Substitutions in a minibinder against a pyridoxamine 5'-phosphate oxidase N-terminal domain-containing protein

Target, from the Patescibacteria group: MSASHVNHKYMKIDVHIEKFILSADSKALATYGKNLNVVPVSSVKVVNGNIWLINYFMDKTLTNILINQSVAFVCWKKMMGYQIKGTAEYKTEGEDFNNAIEWIKEILPERVVKGLVILIPEEIHDIAPAKDTLKEFQASGN

Starting minibinder, 89 residues: NLFAGFDPSDKSAIKMFKSGLKLIEKGKKVSASEIETAFENLLKNAKFKSKENLLFGGSAFLKAAQKSGQDELFDKIMKMIDEAEKKLQ

The site centred on two target loops, K78–M79 and I127–K131, and a helix bearing T133, L134 and F137. Binder F3, F17 and F56 gathered around target P129, while salt bridges to target K19, K78, D126 and K131 bordered the nonpolar contacts. All structures and binding effects described here were computed, not measured. Each candidate was made from the best design so far, and its substitutions were carried forward only where stated.

Candidate 1 combined F56Y, D71Y and F74L. Binder F56 had rested against target M79, P129, T133 and F137, binder D71 had paired with target K19, and binder F74 had grazed target F20 and M80. Predicted binding went down. The complex could not be modelled reliably. A hydroxyl in a nonpolar patch or a lost salt bridge could have been responsible.

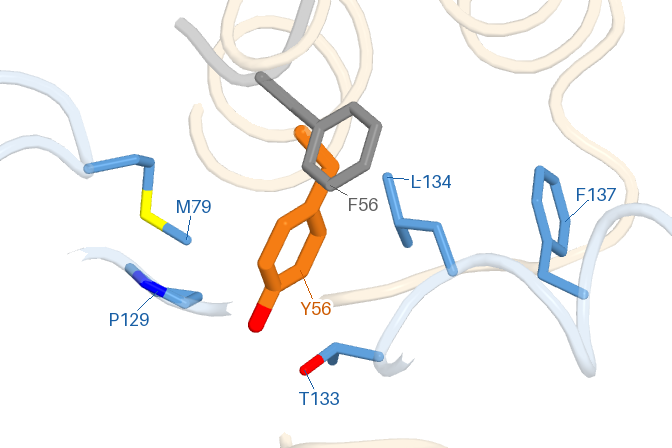
F56Y with target M79, P129, T133, L134 and F137, showing the old side chain in gray, the new one in orange and target residues in blue. Dashes in these pictures mark polar contacts in a single prediction; the discussion ignores those that don't recur across predictions.

Candidate 2 carried K18I in helix 1, where the lysine had lain against target L134. Following this substitution, the target was predicted to be bound far worse than by the best design so far. No dependable pose emerged. The position may prefer a polar side chain to a nonpolar, β-branched one.

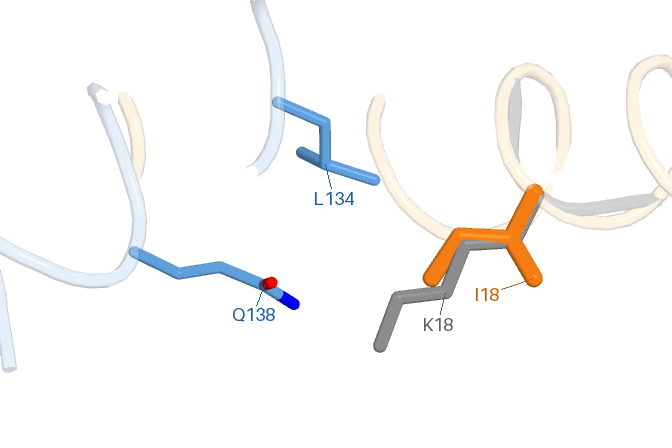
K18I laid onto the earlier design's pose, with target L134 and Q138.

Candidate 3 introduced F74W in helix 4, enlarging a ring that had only brushed target F20 and M80. Modelled target engagement was sharply reduced. The binder's placement became uncertain, possibly because the indole was too large for the available space.

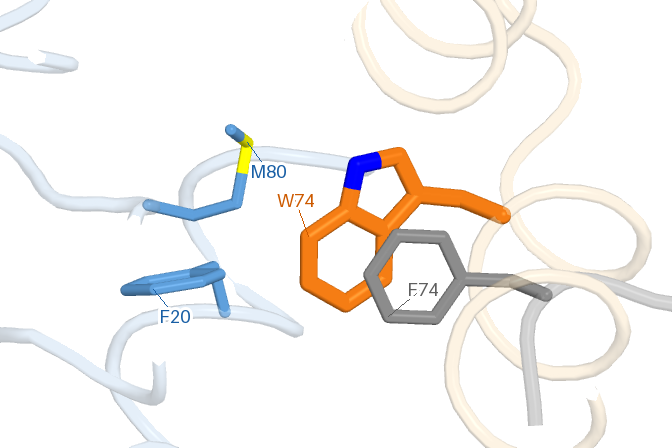
F74W beside target F20 and M80.

Candidate 4 joined L21V, L62M and M78L. The leucines had contacted target K131 and M80, respectively, and the methionine target K77 and K78. With these substitutions, predicted binding fell steeply. No reliable complex remained to show why. All three stayed nonpolar, suggesting that side-chain shape or helix stability mattered.

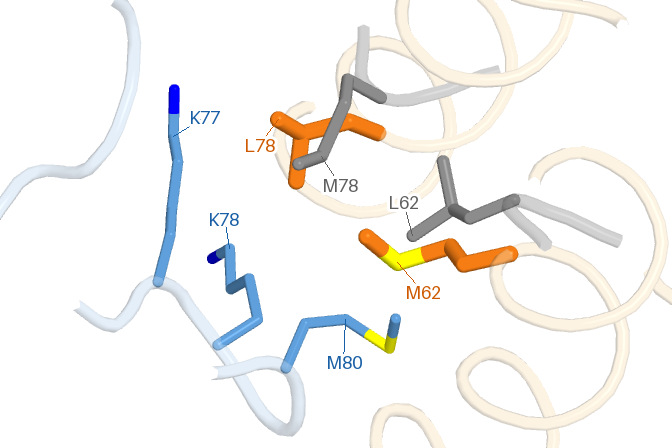
M78L and L62M with target K77, K78 and M80.

Candidate 5 paired L21I with E52Y. The leucine had touched target K131, and the glutamate had scarcely reached target M79. The target was expected to be bound better than by the best design so far, and both substitutions were kept. The isoleucine retained the leucine's contact, and the tyrosine settled against target M79, plausibly a better partner for methionine than a carboxylate. Elsewhere, binder I14 gained target L134 and binder F74 gained target M80, while binder I81 lost target K78. Neither substitution was tested alone.

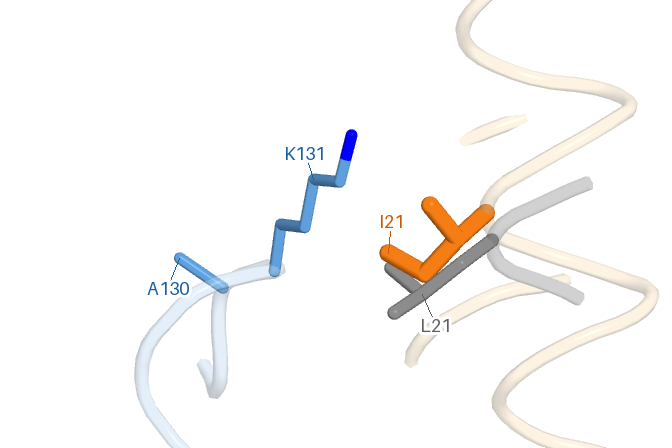
L21I beside target A130 and K131.

Candidate 6 comprised L55F, F74M and I81F. The leucine had contacted target K78 and M79, the phenylalanine target M80, and the isoleucine, faintly, target K78. The computed effect was reduced engagement. Both new rings met target K78, and binder S59 and L62 gained contacts on the same loop, but binder M74 had no lasting partner. Added bulk around the loop may not have compensated for losing the ring at position 74.

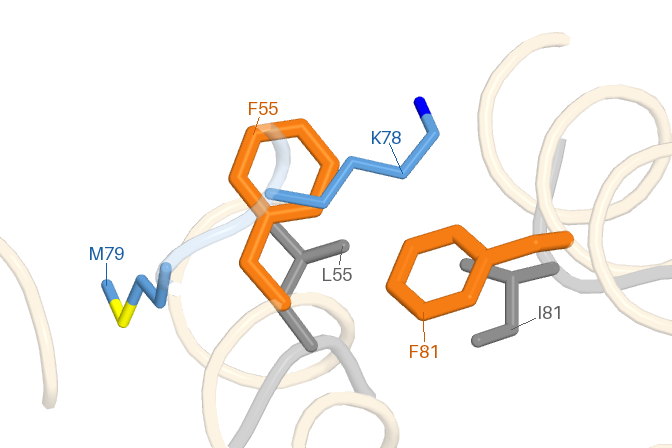
L55F and I81F with target K78 and M79.

Candidate 7 carried K18N, L55D and D71E. The lysine had touched target L134 and the leucine target K78 and M79, while the aspartate by then only skimmed target K19. Predicted binding went up, and all three were retained. Binder D55 kept the leucine's partners, and binder I81 regained target K78. The asparagine made only slight contact with target L134, as did the glutamate with target V15 and K19. Negative charge near target K78 may have helped, although no new salt bridge appeared and the contributions were not separated.

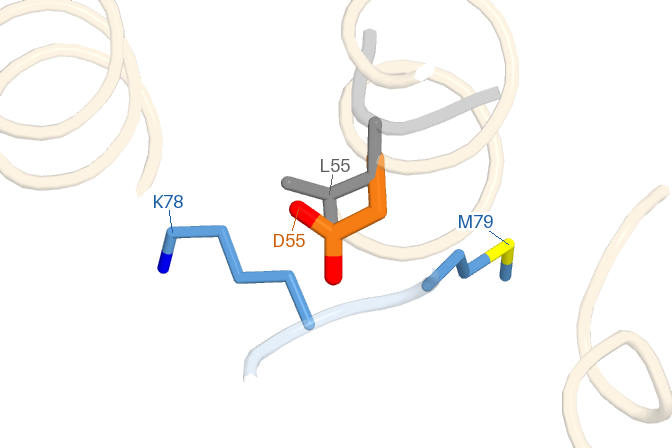
L55D beside target K78 and M79.

Candidate 8 combined F3Y, I21E and S33E. The phenylalanine had lain against target M79, A128, P129, T133 and F137, the isoleucine had met target K131, and the serine had lacked a stable contact. The target was predicted to be bound about as well as by the best design so far. The tyrosine lost target A128, binder E21 still touched target K131, binder E33 stayed unengaged, and binder L2 gained target M80. Preserving an aromatic ring probably preserved most of the packing.

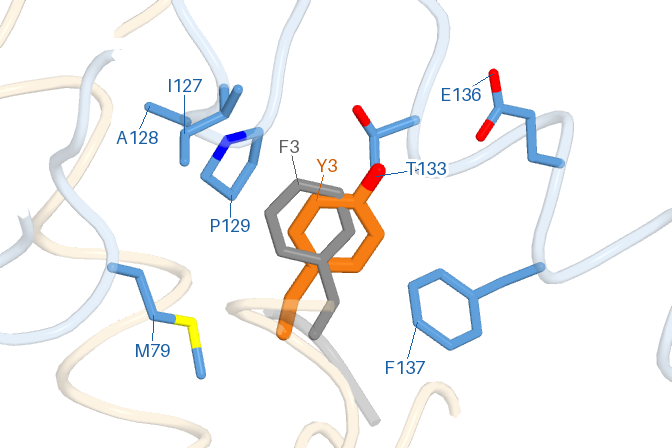
F3Y with target residues including M79, A128, P129, T133 and F137.

Candidate 9 placed L2E in the N-terminal loop, where the leucine had contacted target W76, M79 and I127. Modelled engagement was greatly reduced. The glutamate found no steady partner, the pose shifted, and binder F3, F6 and I21 lost target A128, L134 and K131, respectively. A negative charge was probably poorly tolerated beside this nonpolar patch.

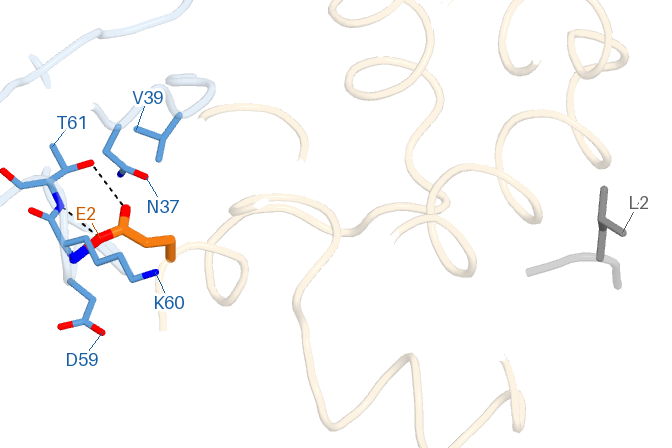
L2E, with the old binder laid onto the new pose, and target N37, V39, D59, K60 and T61.

Candidate 10 replaced the same leucine, which lay against target W76, M79 and I127, through L2Q. Predicted binding rose, and the substitution was kept. The glutamine formed a hydrogen bond to the backbone of target I127. Its amide resembles glutamate in size but is neutral and can donate hydrogen bonds, which likely explained the opposite outcomes.

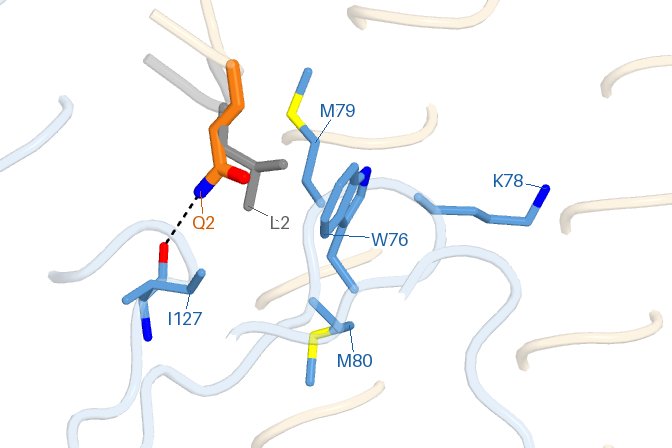
L2Q with target W76, K78, M79, M80 and I127.

Candidate 11 introduced A4S, L42I and Q70K at positions without persistent target contacts. Following these substitutions, the target was expected to be bound about as well as before. The new side chains did not engage it either, consistent with tolerance away from the interface.

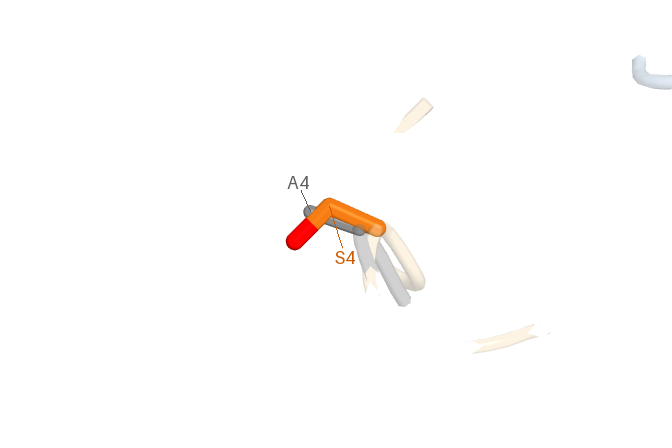
A4S, with no target residue near enough to draw.

Candidate 12 paired F3L with F17M. Binder F3 had contacted target M79, A128, P129 and T133, and binder F17 had covered target P129, A130 and L134. Computed engagement was much reduced, and no trustworthy pose was obtained. Aromatic faces pack well against proline, so removing both rings from target P129 was a plausible cause.

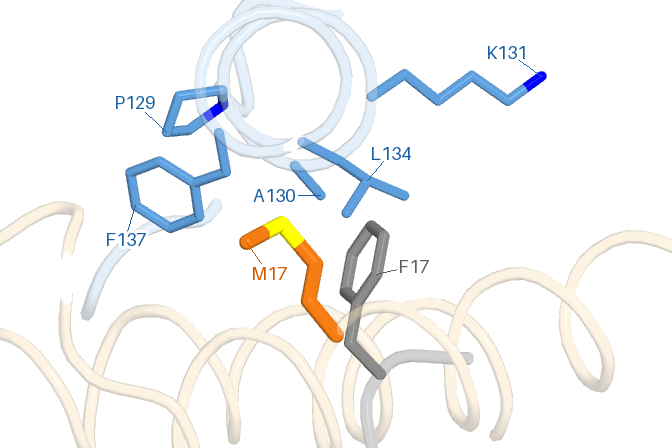
F17M with target P129, A130, K131, L134 and F137.

Candidate 13 carried T37N in helix 2, where the threonine had made no stable target contact. Predicted binding stayed about level. The asparagine made none either, presumably leaving the interface undisturbed.

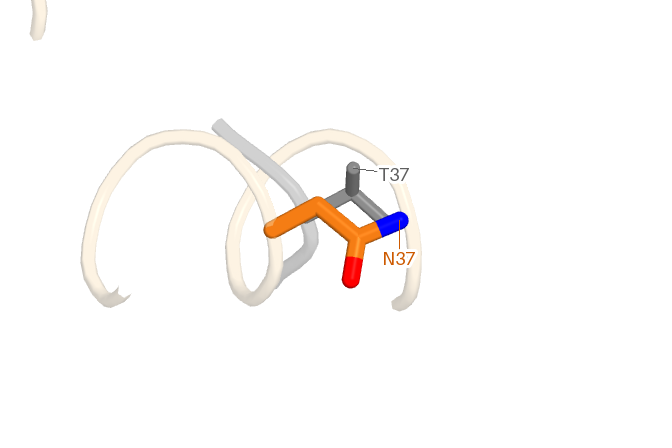
T37N, with no target residue within drawing range.

Candidate 14 introduced K22A in helix 1, removing a lysine that had no regular target partner. The target was predicted to be bound about as well as by the best design so far. The alanine was likewise unengaged, suggesting that this charge was dispensable.

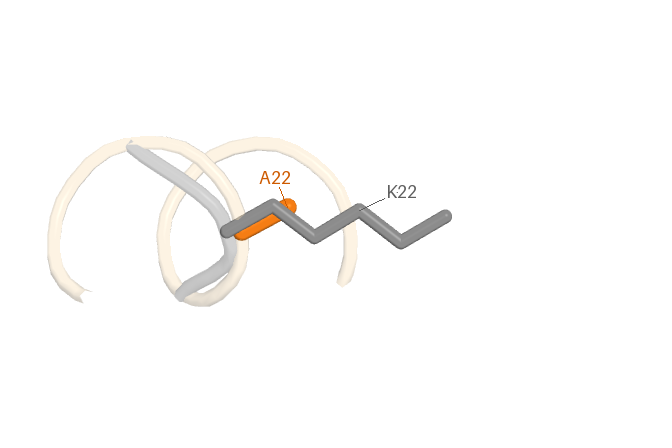
K22A, with no target residue close enough to show.

Candidate 15 restored starting residues through N18K, I21L and E71D. The asparagine had grazed target L134, the isoleucine had touched target K131, and the glutamate by then rested on target K19. Modelled engagement was strongly reduced, and the binder could not be placed reliably. The contacts did not explain this, since all three restored residues had engaged the target in the starting design. Their value may have depended on the surrounding sequence.

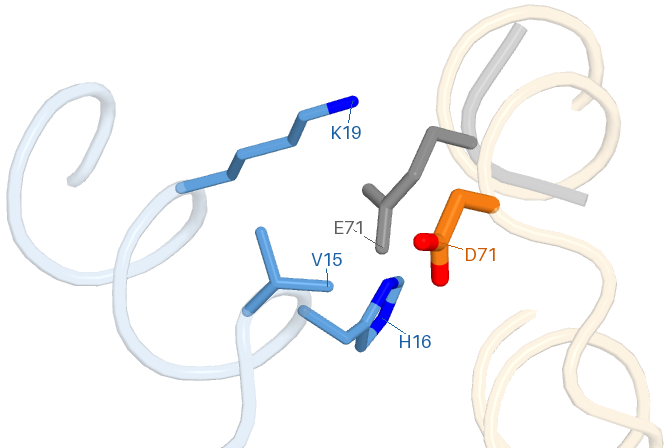
E71D beside target V15, H16 and K19.

Candidate 16 combined F3I, F17Y and L62V. Both phenylalanines had flanked target P129 and nearby residues, and the leucine had contacted target M80. Predicted binding dropped sharply, with no credible pose. Ring loss at position 3, a buried hydroxyl at 17 or shorter reach at 62 could each have contributed.

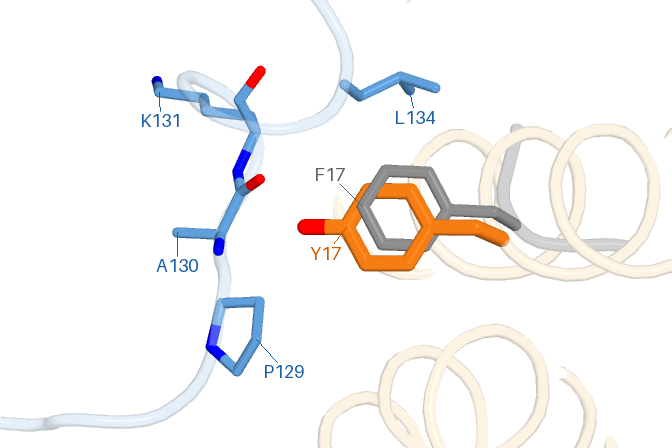
F17Y with target P129, A130, K131 and L134.

Candidate 17 joined K22A, L42I and M78I. Of the old residues, only the methionine had steadily touched the target, at K77 and K78. The target was predicted to be bound better than by the best design so far, and all three were kept. Binder I78 retained only target K77, while binder A22 and I42 remained unengaged. Binder Y52, L62 and Q66 gained target M79, K78 and M80, respectively, and binder D55 and I81 lost target K78. The earlier neutral results involving K22A and L42I suggested repacking around M78I as the cause, but that substitution was not isolated.

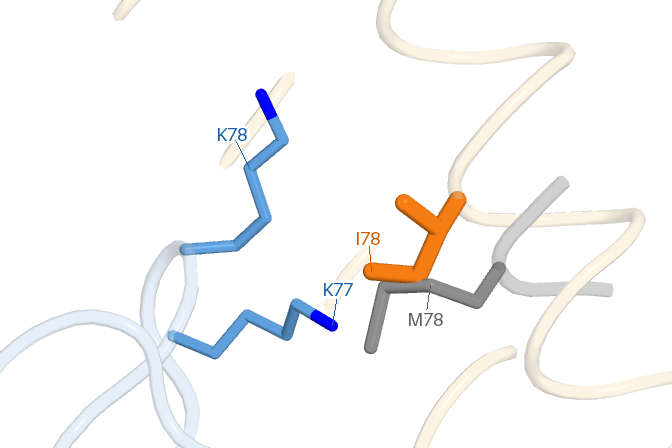
M78I beside target K77 and K78.

Candidate 17 was the best design overall, with far better predicted binding than the start. It carried L2Q, K18N, L21I, K22A, L42I, E52Y, L55D, D71E and M78I.

Final sequence: NQFAGFDPSDKSAIKMFNSGIALIEKGKKVSASEIETAFENILKNAKFKSKYNLDFGGSAFLKAAQKSGQEELFDKIIKMIDEAEKKLQ

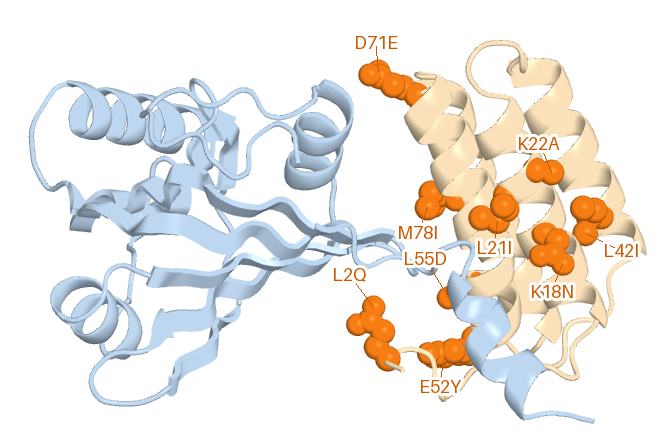
The final complex, with the target pale blue, the binder pale orange and side chains that differ from the start as orange spheres.

The predictions favored an aromatic centre, with binder F3, F17 and F56 around target P129, supported by binder F6, P8 and I14 along the target's L134–F137 surface. Nearby, the preferred design placed binder Y52 and D55 on target M79, binder L62 and F74 on target M80, and isoleucines at 21 and 78 against target K131 and K77. Much of this evidence came from combined substitutions.

At the rim, the predictions favored polar partners. Neutral binder Q2 hydrogen-bonded to the backbone of target I127, and binder Q66 to target Y82. Binder E25 and E71 paired with target K131 and K19, binder D82 and E85 with target K78, and binder K63 with target D126.

The clearest substitutions to avoid were glutamate at binder position 2, isoleucine at 18 and tryptophan at 74. Combinations that removed the rings at 3 or 74, or altered binder F17, F56 or L62, were also disfavored, whereas substitutions confined to positions off the interface made little predicted difference.